Side-chain replacements in a minibinder against a Klebsiella pneumoniae cold shock domain protein

The target was a cold shock domain-containing protein from Klebsiella pneumoniae.

Target sequence: MKGTVKWFSQEKGYGFITAEGNQDYFFGVRDVIGAVLPATGSQVTFTPATGPKGPKAIEITILSQPEHTAPDNKIKCPHCARQIIPRLVTYKGESEKSLCPFCGGTIKDFTGTSI

Starting binder sequence: SKKAKKLFKELVELIDELFDSGKMSFNDFMKLFNEFDPPQKEVFASAYAYLNNRDEGISIESILELLEKSMSEEELEKALKEVYEIVKEKFVKQ

Structure prediction before any mutation:
């Protein structure tokens, strides 16, 4: 059965999958096949099962991942956890870094010796 | 914390009773979950996860430890109280 991860807590290791027909399923990371964990927005296949309080997903395989990017340039700030559009800072006409507009934390450093 | 543990236990017990009595379906649970803000989603999902996994040896304390790592004690207590009252209002008093 095919679905999309609707919500997932990587810290706690559980979440919900929405399948065709708007049916939701509970899942935990121990039911995910392989070493790579899903994220919110991952496309998956799974076997439907019945848990004590409702539908659950087992034998979960990841088809594709949303590589940490929001569809419209929003990202999760690593400092304050808000969904943000990074603000670009330029110096002498060149990109220097990008910042979180809420907390001011550095998102990306573009100076030539970083990395 | 002792206060967060009490609040989380009360929330778990309320949800367990609502499922067992048939007053809350999984679809009802998910409909309400979708309306919650991020801290509320975390505590509501954690209560559900406990109820789904308690027979496999998962403890209230281990789930609380994870919740306490993800938010402040004040934020956690606020979210637990808010979720409890909303669930009670929606499924018990009606």
């Amino acid at each position: 059965m095919k679905g999309t991860v609707k919500w997932f807590s990587q810290e706690k290791g559980y979440g919900f999958i929405t399948a065709e027909g708007n049916q939701d399923y509970f899942f935990g990371v121990r039911d995910v096949i392989g070493a790579v964990l899903p994220a919110t927005g991952s496309q998956v296949t799974f076997t439907p099962a019945t848990g004590p309080k409702g539908p659950k997903a087992i034998e979960i395989t990841i088809l594709s991942q949303p590589e940490h990017t929001a569809p419209d340039n929003k990202i999760k700030c690593p400092h304050c956890a808000r969904q943000i559009i990074p603000r670009l800072v330029t110096y002498k006409g060149e990109s220097e870094k990008s910042l979180c507009p809420f907390c001011g934390g550095t998102i990306k450093d573009f100076t030539g010796t970083s990395i | 914390s002792k206060k967060a543990k009490k609040l989380f236990k009360e929330l778990v017990e309320l949800i367990d009773e609502l499922f067992d009595s048939g007053k809350m379906s999984f679809n009802d649970f998910m409909k309400l979950f979708n309306e919650f803000d991020p801290p509320q989603k975390e505590v509501f999902a954690s209560a559900y996860a406990y109820l789904n996994n308690r027979d496999e040896g998962i403890s209230i304390e281990s789930i609380l430890e994870l919740l306490e790592k993800s938010m402040s004690e004040e934020e956690l207590e606020k979210a637990l109280k808010e979720v409890y009252e909303i669930v009670k209002e929606k499924f018990v008093k009606q």

All structures and effects on binding described here were predicted computationally, and none was measured in a laboratory.

The first mutant of the starting binder, F19I/F26D/M30L, had a strongly negative predicted effect. No reliable complex was obtained. Originally, binder F19 lay against target K53, binder F26 covered target F16, D24, Y25, G54 and P55, and binder M30 met target F16 and D24. An aspartate at 26 would remove an aromatic surface and put negative charge beside target D24, a plausible cause that could not be separated from the other replacements.

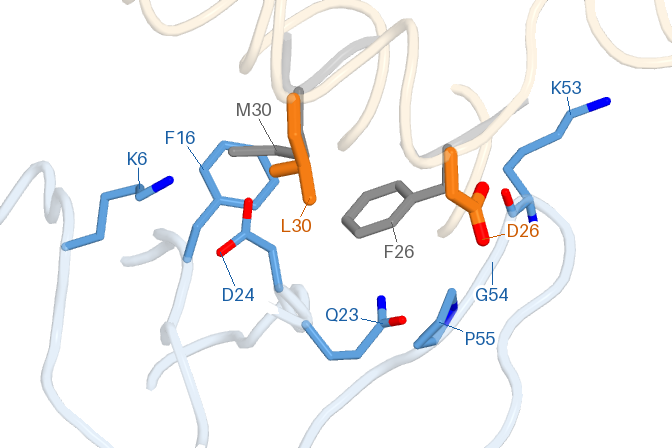
F26D and M30L superimposed on the earlier pose near target F16, D24 and P55, with old side chains in gray, new ones in orange and target residues in blue. The close-ups each come from a single predicted structure, whose polar contacts are dashed; a bond that most other predictions lack is treated as absent in the text.

For F19R/M30W, the predicted effect was also strongly negative, and the binder could not be placed with confidence. Arginine would bring a like charge to target K53, while tryptophan may have been too bulky for the space methionine filled against target F16 and D24.

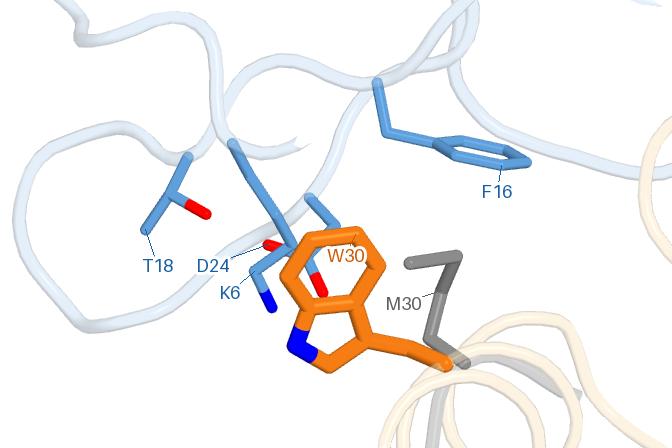
M30W superimposed on the earlier pose near target K6, F16 and D24.

F19L/N53L was predicted to be about neutral and was not carried forward. Binder L19 still rested on target K53, suggesting that a ring was not essential there. Position 53 went from grazing target F26 to having no stable partner. Binder F26 also lost target Y25 and G54, and binder K41 lost target W7, without evident net cost.

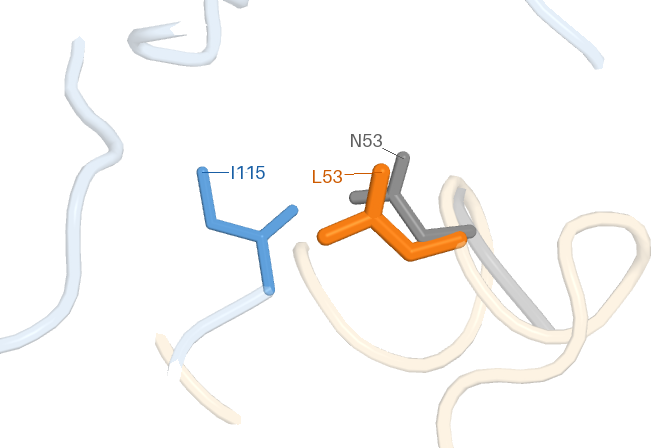
N53L near target I115.

E42H/A45K/L66K gave a strongly negative predicted effect and no dependable pose. In the starting design, binder E42 touched target W7 and formed a salt bridge with target K12, which binder L66 also contacted. Binder A45 sat against target W7, Y14 and F16. Lysine probably fitted poorly among those rings, and the other replacements made the surroundings of target K12 more positively charged.

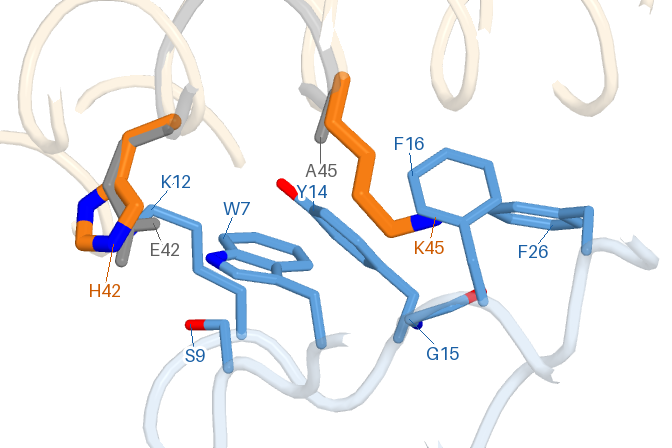
A45K and E42H superimposed on the earlier pose near target W7, K12, Y14 and F16.

With K6M/N52M/K88V, the predicted effect was positive, and this mutant became the best design so far. In helix 3, binder N52 had contacted target F26 and P52; methionine kept these and reached target G51, K53 and K56, although binder F26 lost target G54. Binder positions 6 and 88 had no persistent target contact before or after. The longer nonpolar chain at 52 was thus the likeliest explanation, but it was not tested alone.

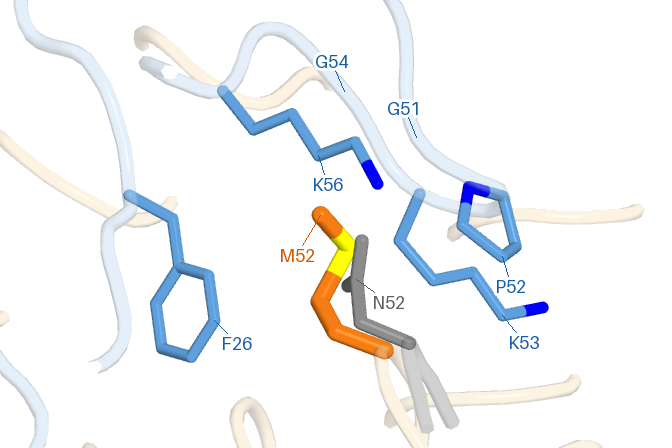
N52M beside target F26, G51, P52, K53 and K56.

On this new background, M30H/F33V/M52L had a strongly negative predicted effect. The complex was too uncertain to interpret. Binder M30 and F33, in helix 2, had both covered target F16, with F33 also meeting target W7. A polar histidine and a small valine may have left those rings poorly covered, and leucine at 52 may have lacked methionine's reach along the target loop around P52.

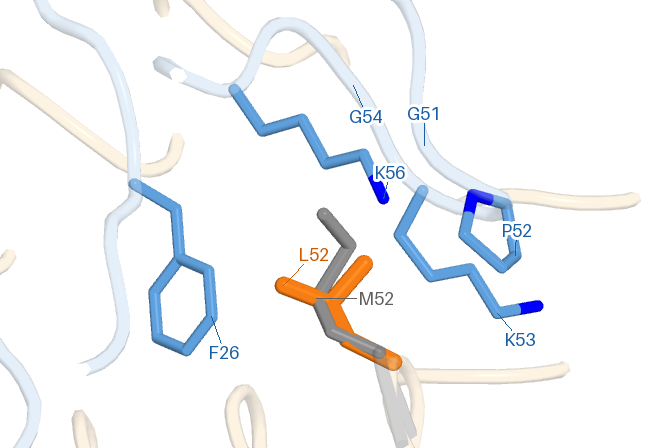
M52L superimposed on the earlier pose near target F26, P52 and K53.

The predicted effect of E17Y/I63L/S70E was positive, and all three replacements were kept. In helix 4, binder S70 had only brushed target E11 and K12, whereas glutamate lay against the former and made a salt bridge with the latter. Binder L63 turned a marginal contact with target Y14 into packing and also reached target T113. Position 17 remained without a stable partner. The helix 4 gains may have outweighed the loss of target F16 by binder F29 and A45, and of target K12 by binder L67.

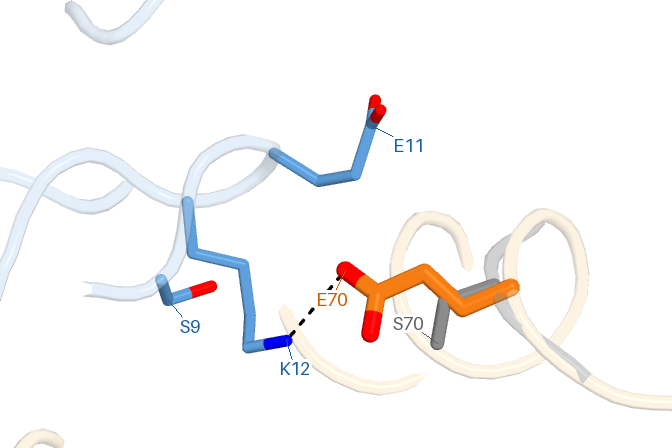
S70E beside target S9, E11 and K12.

S46A/N53L followed, with a positive predicted effect that made it the best design so far. Binder position 46 gave up its hydrogen bond to target Y14, leaving only a light touch, while position 53 moved from target I115 to target F26, a suitable partner for leucine. Binder F29 regained target F16 and binder E56 gained a backbone hydrogen bond to target R30, while binder K41 and E70 lost target W7 and E11, respectively. N53L had made no stable contact in the neutral F19L/N53L mutant, so any benefit from it probably depended on the surrounding sequence.

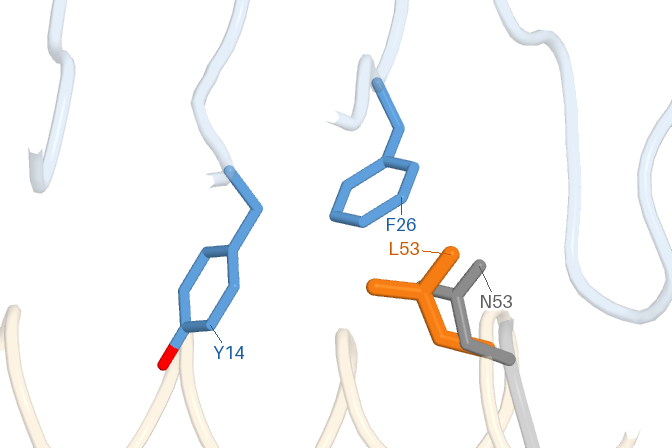
N53L beside target Y14 and F26.

N27R/A46D/L53R had a negative predicted effect. Binder D46 formed a salt bridge with target K12 and hydrogen bonds with target Y14, and binder R53 stayed on target F26. Position 27 traded its hydrogen bond to target Q23 for one to the backbone of target N22. Binder A45 gained contacts, but binder F29, E56 and L63 lost their interactions with target F16, R30 and Y14, respectively. Stripping water from charged groups beside aromatic rings may have cost more than the new bonds returned.

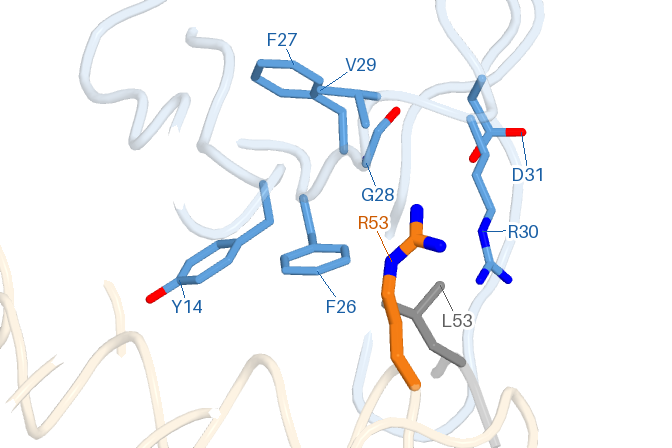
L53R near target Y14, F26 and R30.

For F33M/N34W/L51E, the predicted effect was negative. Binder W34 replaced a hydrogen bond to target K6 with packing across target K6, W7, F16 and D24 and a hydrogen bond to that aspartate. Binder E51 stayed against target K53. However, position 33 no longer reached target W7, binder E42 lost target W7 and K12, and binder F26 lost target F16. The large indole may have gained its contacts at the expense of existing ones.

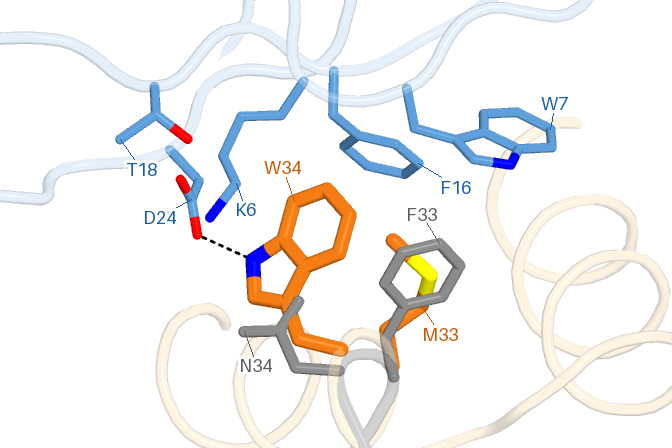
N34W and F33M beside target K6, W7, F16 and D24.

F19W/E42I/L51V produced a strongly negative predicted effect, with no trustworthy placement of the binder. Isoleucine could not maintain the salt bridge from binder position 42 to target K12. Binder F19 and L51 had both rested on target K53, and enlarging one while shortening the other may have spoiled that fit.

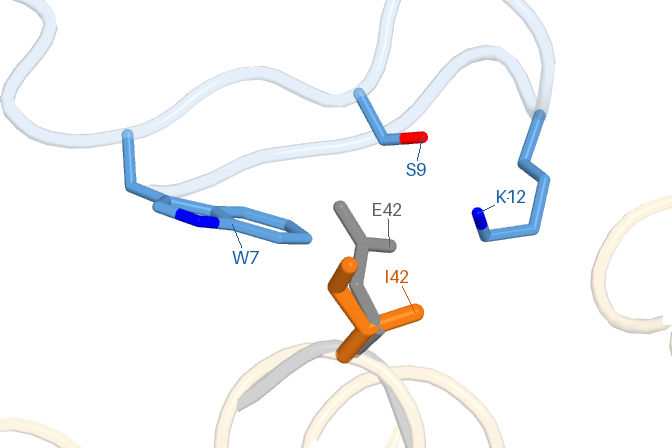
E42I superimposed on the earlier pose near target W7, S9 and K12.

The predicted effect of P38R/A46P/E56K was strongly negative. Binder R38 reached target W7, where proline had no lasting contact, but came near the like charge of target K12. Binder K56 formed a salt bridge with target E94 yet lay close to target R30. The salt bridge from binder E70 to target K12 disappeared, as did the contacts of binder N34 with target K6 and binder L63 with target Y14. Charge repulsion may have contributed, and proline at 46 could have distorted helix 3.

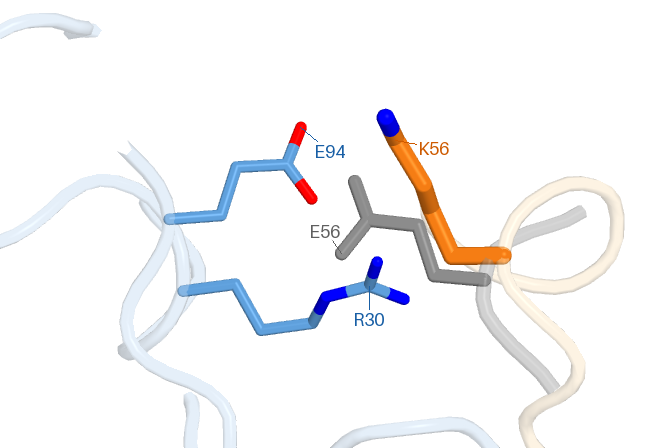
E56K near target R30 and E94.

M30R/A46L likewise had a strongly negative predicted effect. Binder R30 kept methionine's packing partners and added a salt bridge to target D24, but approached the like charge of target K6. Binder L46 pressed against target K12 and Y14. Meanwhile, binder F33, N34 and E42 lost target F16, K6 and W7, respectively, suggesting that the larger side chains disturbed the fit over the aromatic surface.

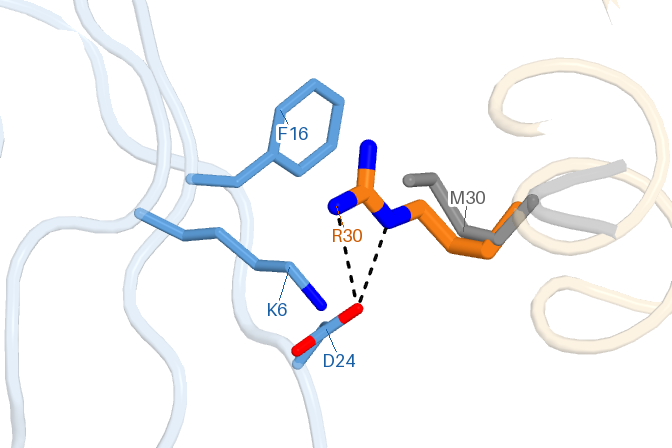
M30R beside target K6, F16 and D24.

In the F19K/A45G mutant, the predicted effect was strongly negative. Binder K19 stayed on target K53 and bonded to its backbone, and binder positions 45 and 46 gained backbone hydrogen bonds to target Y14. Yet target W7 lost both binder positions 42 and 45, and binder N34 and L63 lost target K6 and Y14. The alanine methyl may have been a useful filler, and glycine also tends to destabilize helices.

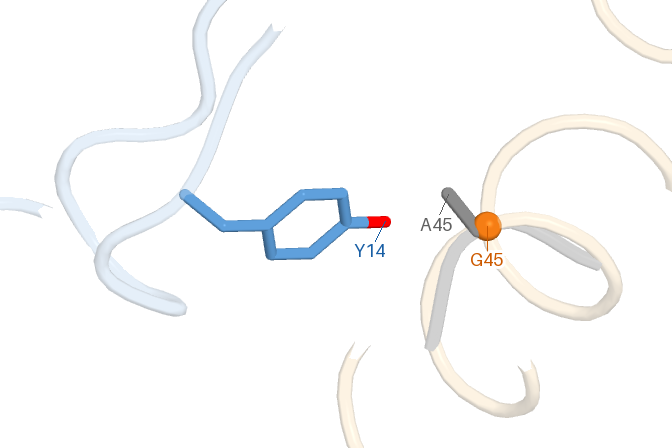
A45G beside target Y14.

N34F/K41H/E56W gave a negative predicted effect despite added packing. Binder F34 lay on target K6 and W7, position 41 met target W7 more fully, and binder W56 spread over target G28, R30 and D31. The hydrogen bond from position 34 to target K6 was lost, along with the contact between binder L63 and target Y14. These losses may have mattered, but the contacts did not clearly explain the result.

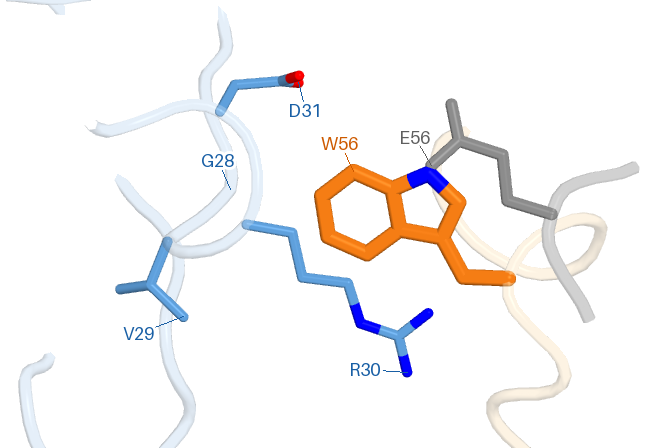
E56W beside target G28, R30 and D31.

For F26Q/N27E/E42Y, the predicted effect was strongly negative. Binder Q26 held on to target P55 and bonded to its backbone, but gave up target F16, D24 and Y25. Position 27 lost its hydrogen bond to target Q23, and binder Y42 touched target W7 and K12 without the former salt bridge. Together with the earlier mutants at these sites, this suggested a preference for a broad nonpolar side chain at 26 and an acid at 42.

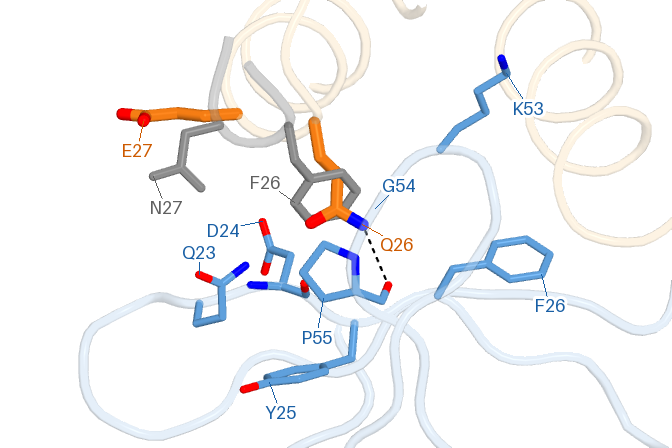
F26Q and N27E near target Q23, D24, Y25 and P55.

A46S/L53A/L63F had a strongly negative predicted effect. Serine restored hydrogen bonding to target Y14, but binder A53 no longer reached target F26, and position 63 shifted from target Y14 to target I115. Binder E56 also lost its backbone bond to target R30. The leucines seemed better sized for these target rings, although the return of serine could have contributed too.

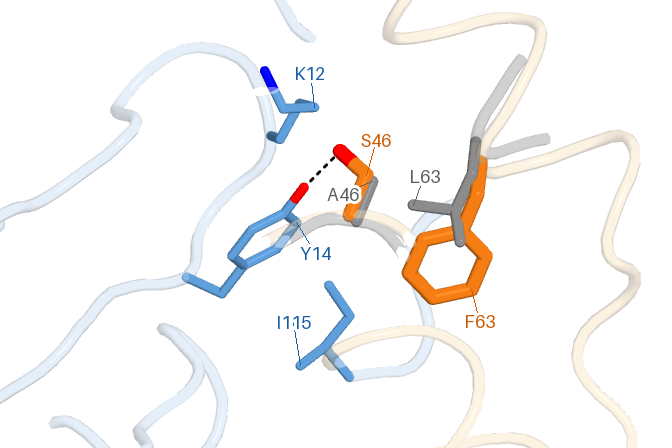
L63F and A46S near target K12, Y14 and I115.

With F33L/A46E/L51E, the predicted effect was again strongly negative. Like aspartate before it, binder E46 paired with target K12 and bonded to target Y14, while binder L63 lost that tyrosine. Binder L33 kept target F16 but not target W7, which binder E42 also lost. Binder E51 remained on target K53 without forming a salt bridge. The new polar bonds apparently did not compensate for poorer coverage of the rings.

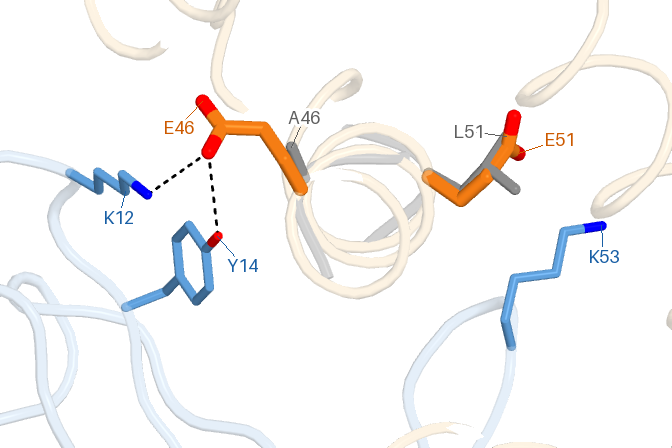
A46E and L51E near target K12, Y14 and K53.

F19Y/F33I/L51G yielded a strongly negative predicted effect. Binder Y19 kept target K53 and added a hydrogen bond to the backbone of target G54. However, binder I33 had no stable target contact, and binder G51 only skimmed target P52 and K53. Binder E42 lost target W7 and K12, and binder L63 lost target Y14. Reduced nonpolar packing was a likely cause, so tyrosine itself could not be judged.

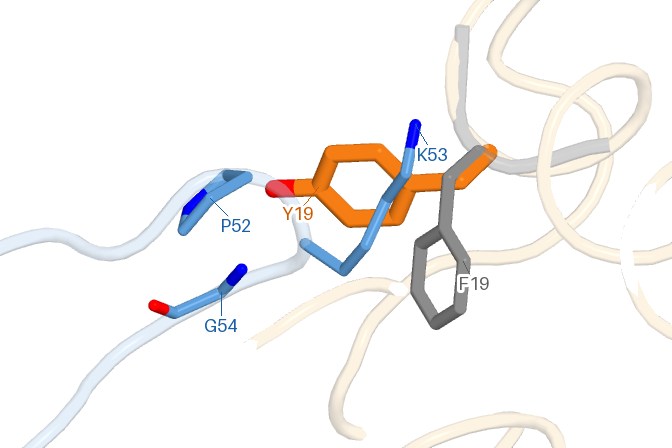
F19Y beside target P52, K53 and G54.

The best design overall was the one reached with S46A/N53L, carrying K6M/E17Y/S46A/N52M/N53L/I63L/S70E/K88V in total. Relative to the starting binder, the predicted effect was strongly positive, and the interface was modelled with confidence.

Final binder sequence: SKKAKMLFKELVELIDYLFDSGKMSFNDFMKLFNEFDPPQKEVFAAAYAYLMLRDEGISIESLLELLEKEMSEEELEKALKEVYEIVVEKFVKQ

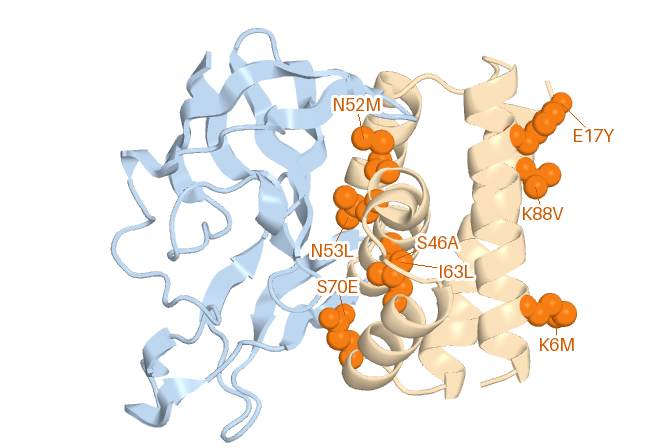
The final complex, with the target in pale blue, the binder in pale orange and side chains that differ from the start as orange spheres.

The predictions favored a binder that covered target W7, Y14, F16 and F26 with closely fitted, largely nonpolar side chains. Binder F26, F29, M30 and F33 supplied these from helix 2, alanines at 45 and 49 together with Y48, M52 and L53 from helix 3, and L63 from helix 4. Binder position 46 fared best as a small alanine. Around this core, the favored design matched target lysines with acids, setting binder E42 and E70 against target K12 and binder D16 and D20 against target K53. Binder F19, Y48, L51 and M52 also packed around target K53, while binder N27 and N34 hydrogen-bonded to target Q23 and K6.

The predictions disfavored mutants that put charged or polar groups into the core, shrank binder F33, introduced glycine or proline at 45, 46 or 51, removed the acid at 42, or brought positive charge near target lysines. Because replacements were always made in groups, these preferences remained inferences for any single position. Extra hydrogen bonds, salt bridges or bulky rings often appeared in mutants with weaker predicted binding, whereas the favored mutants extended the interface while leaving most of the aromatic packing in place.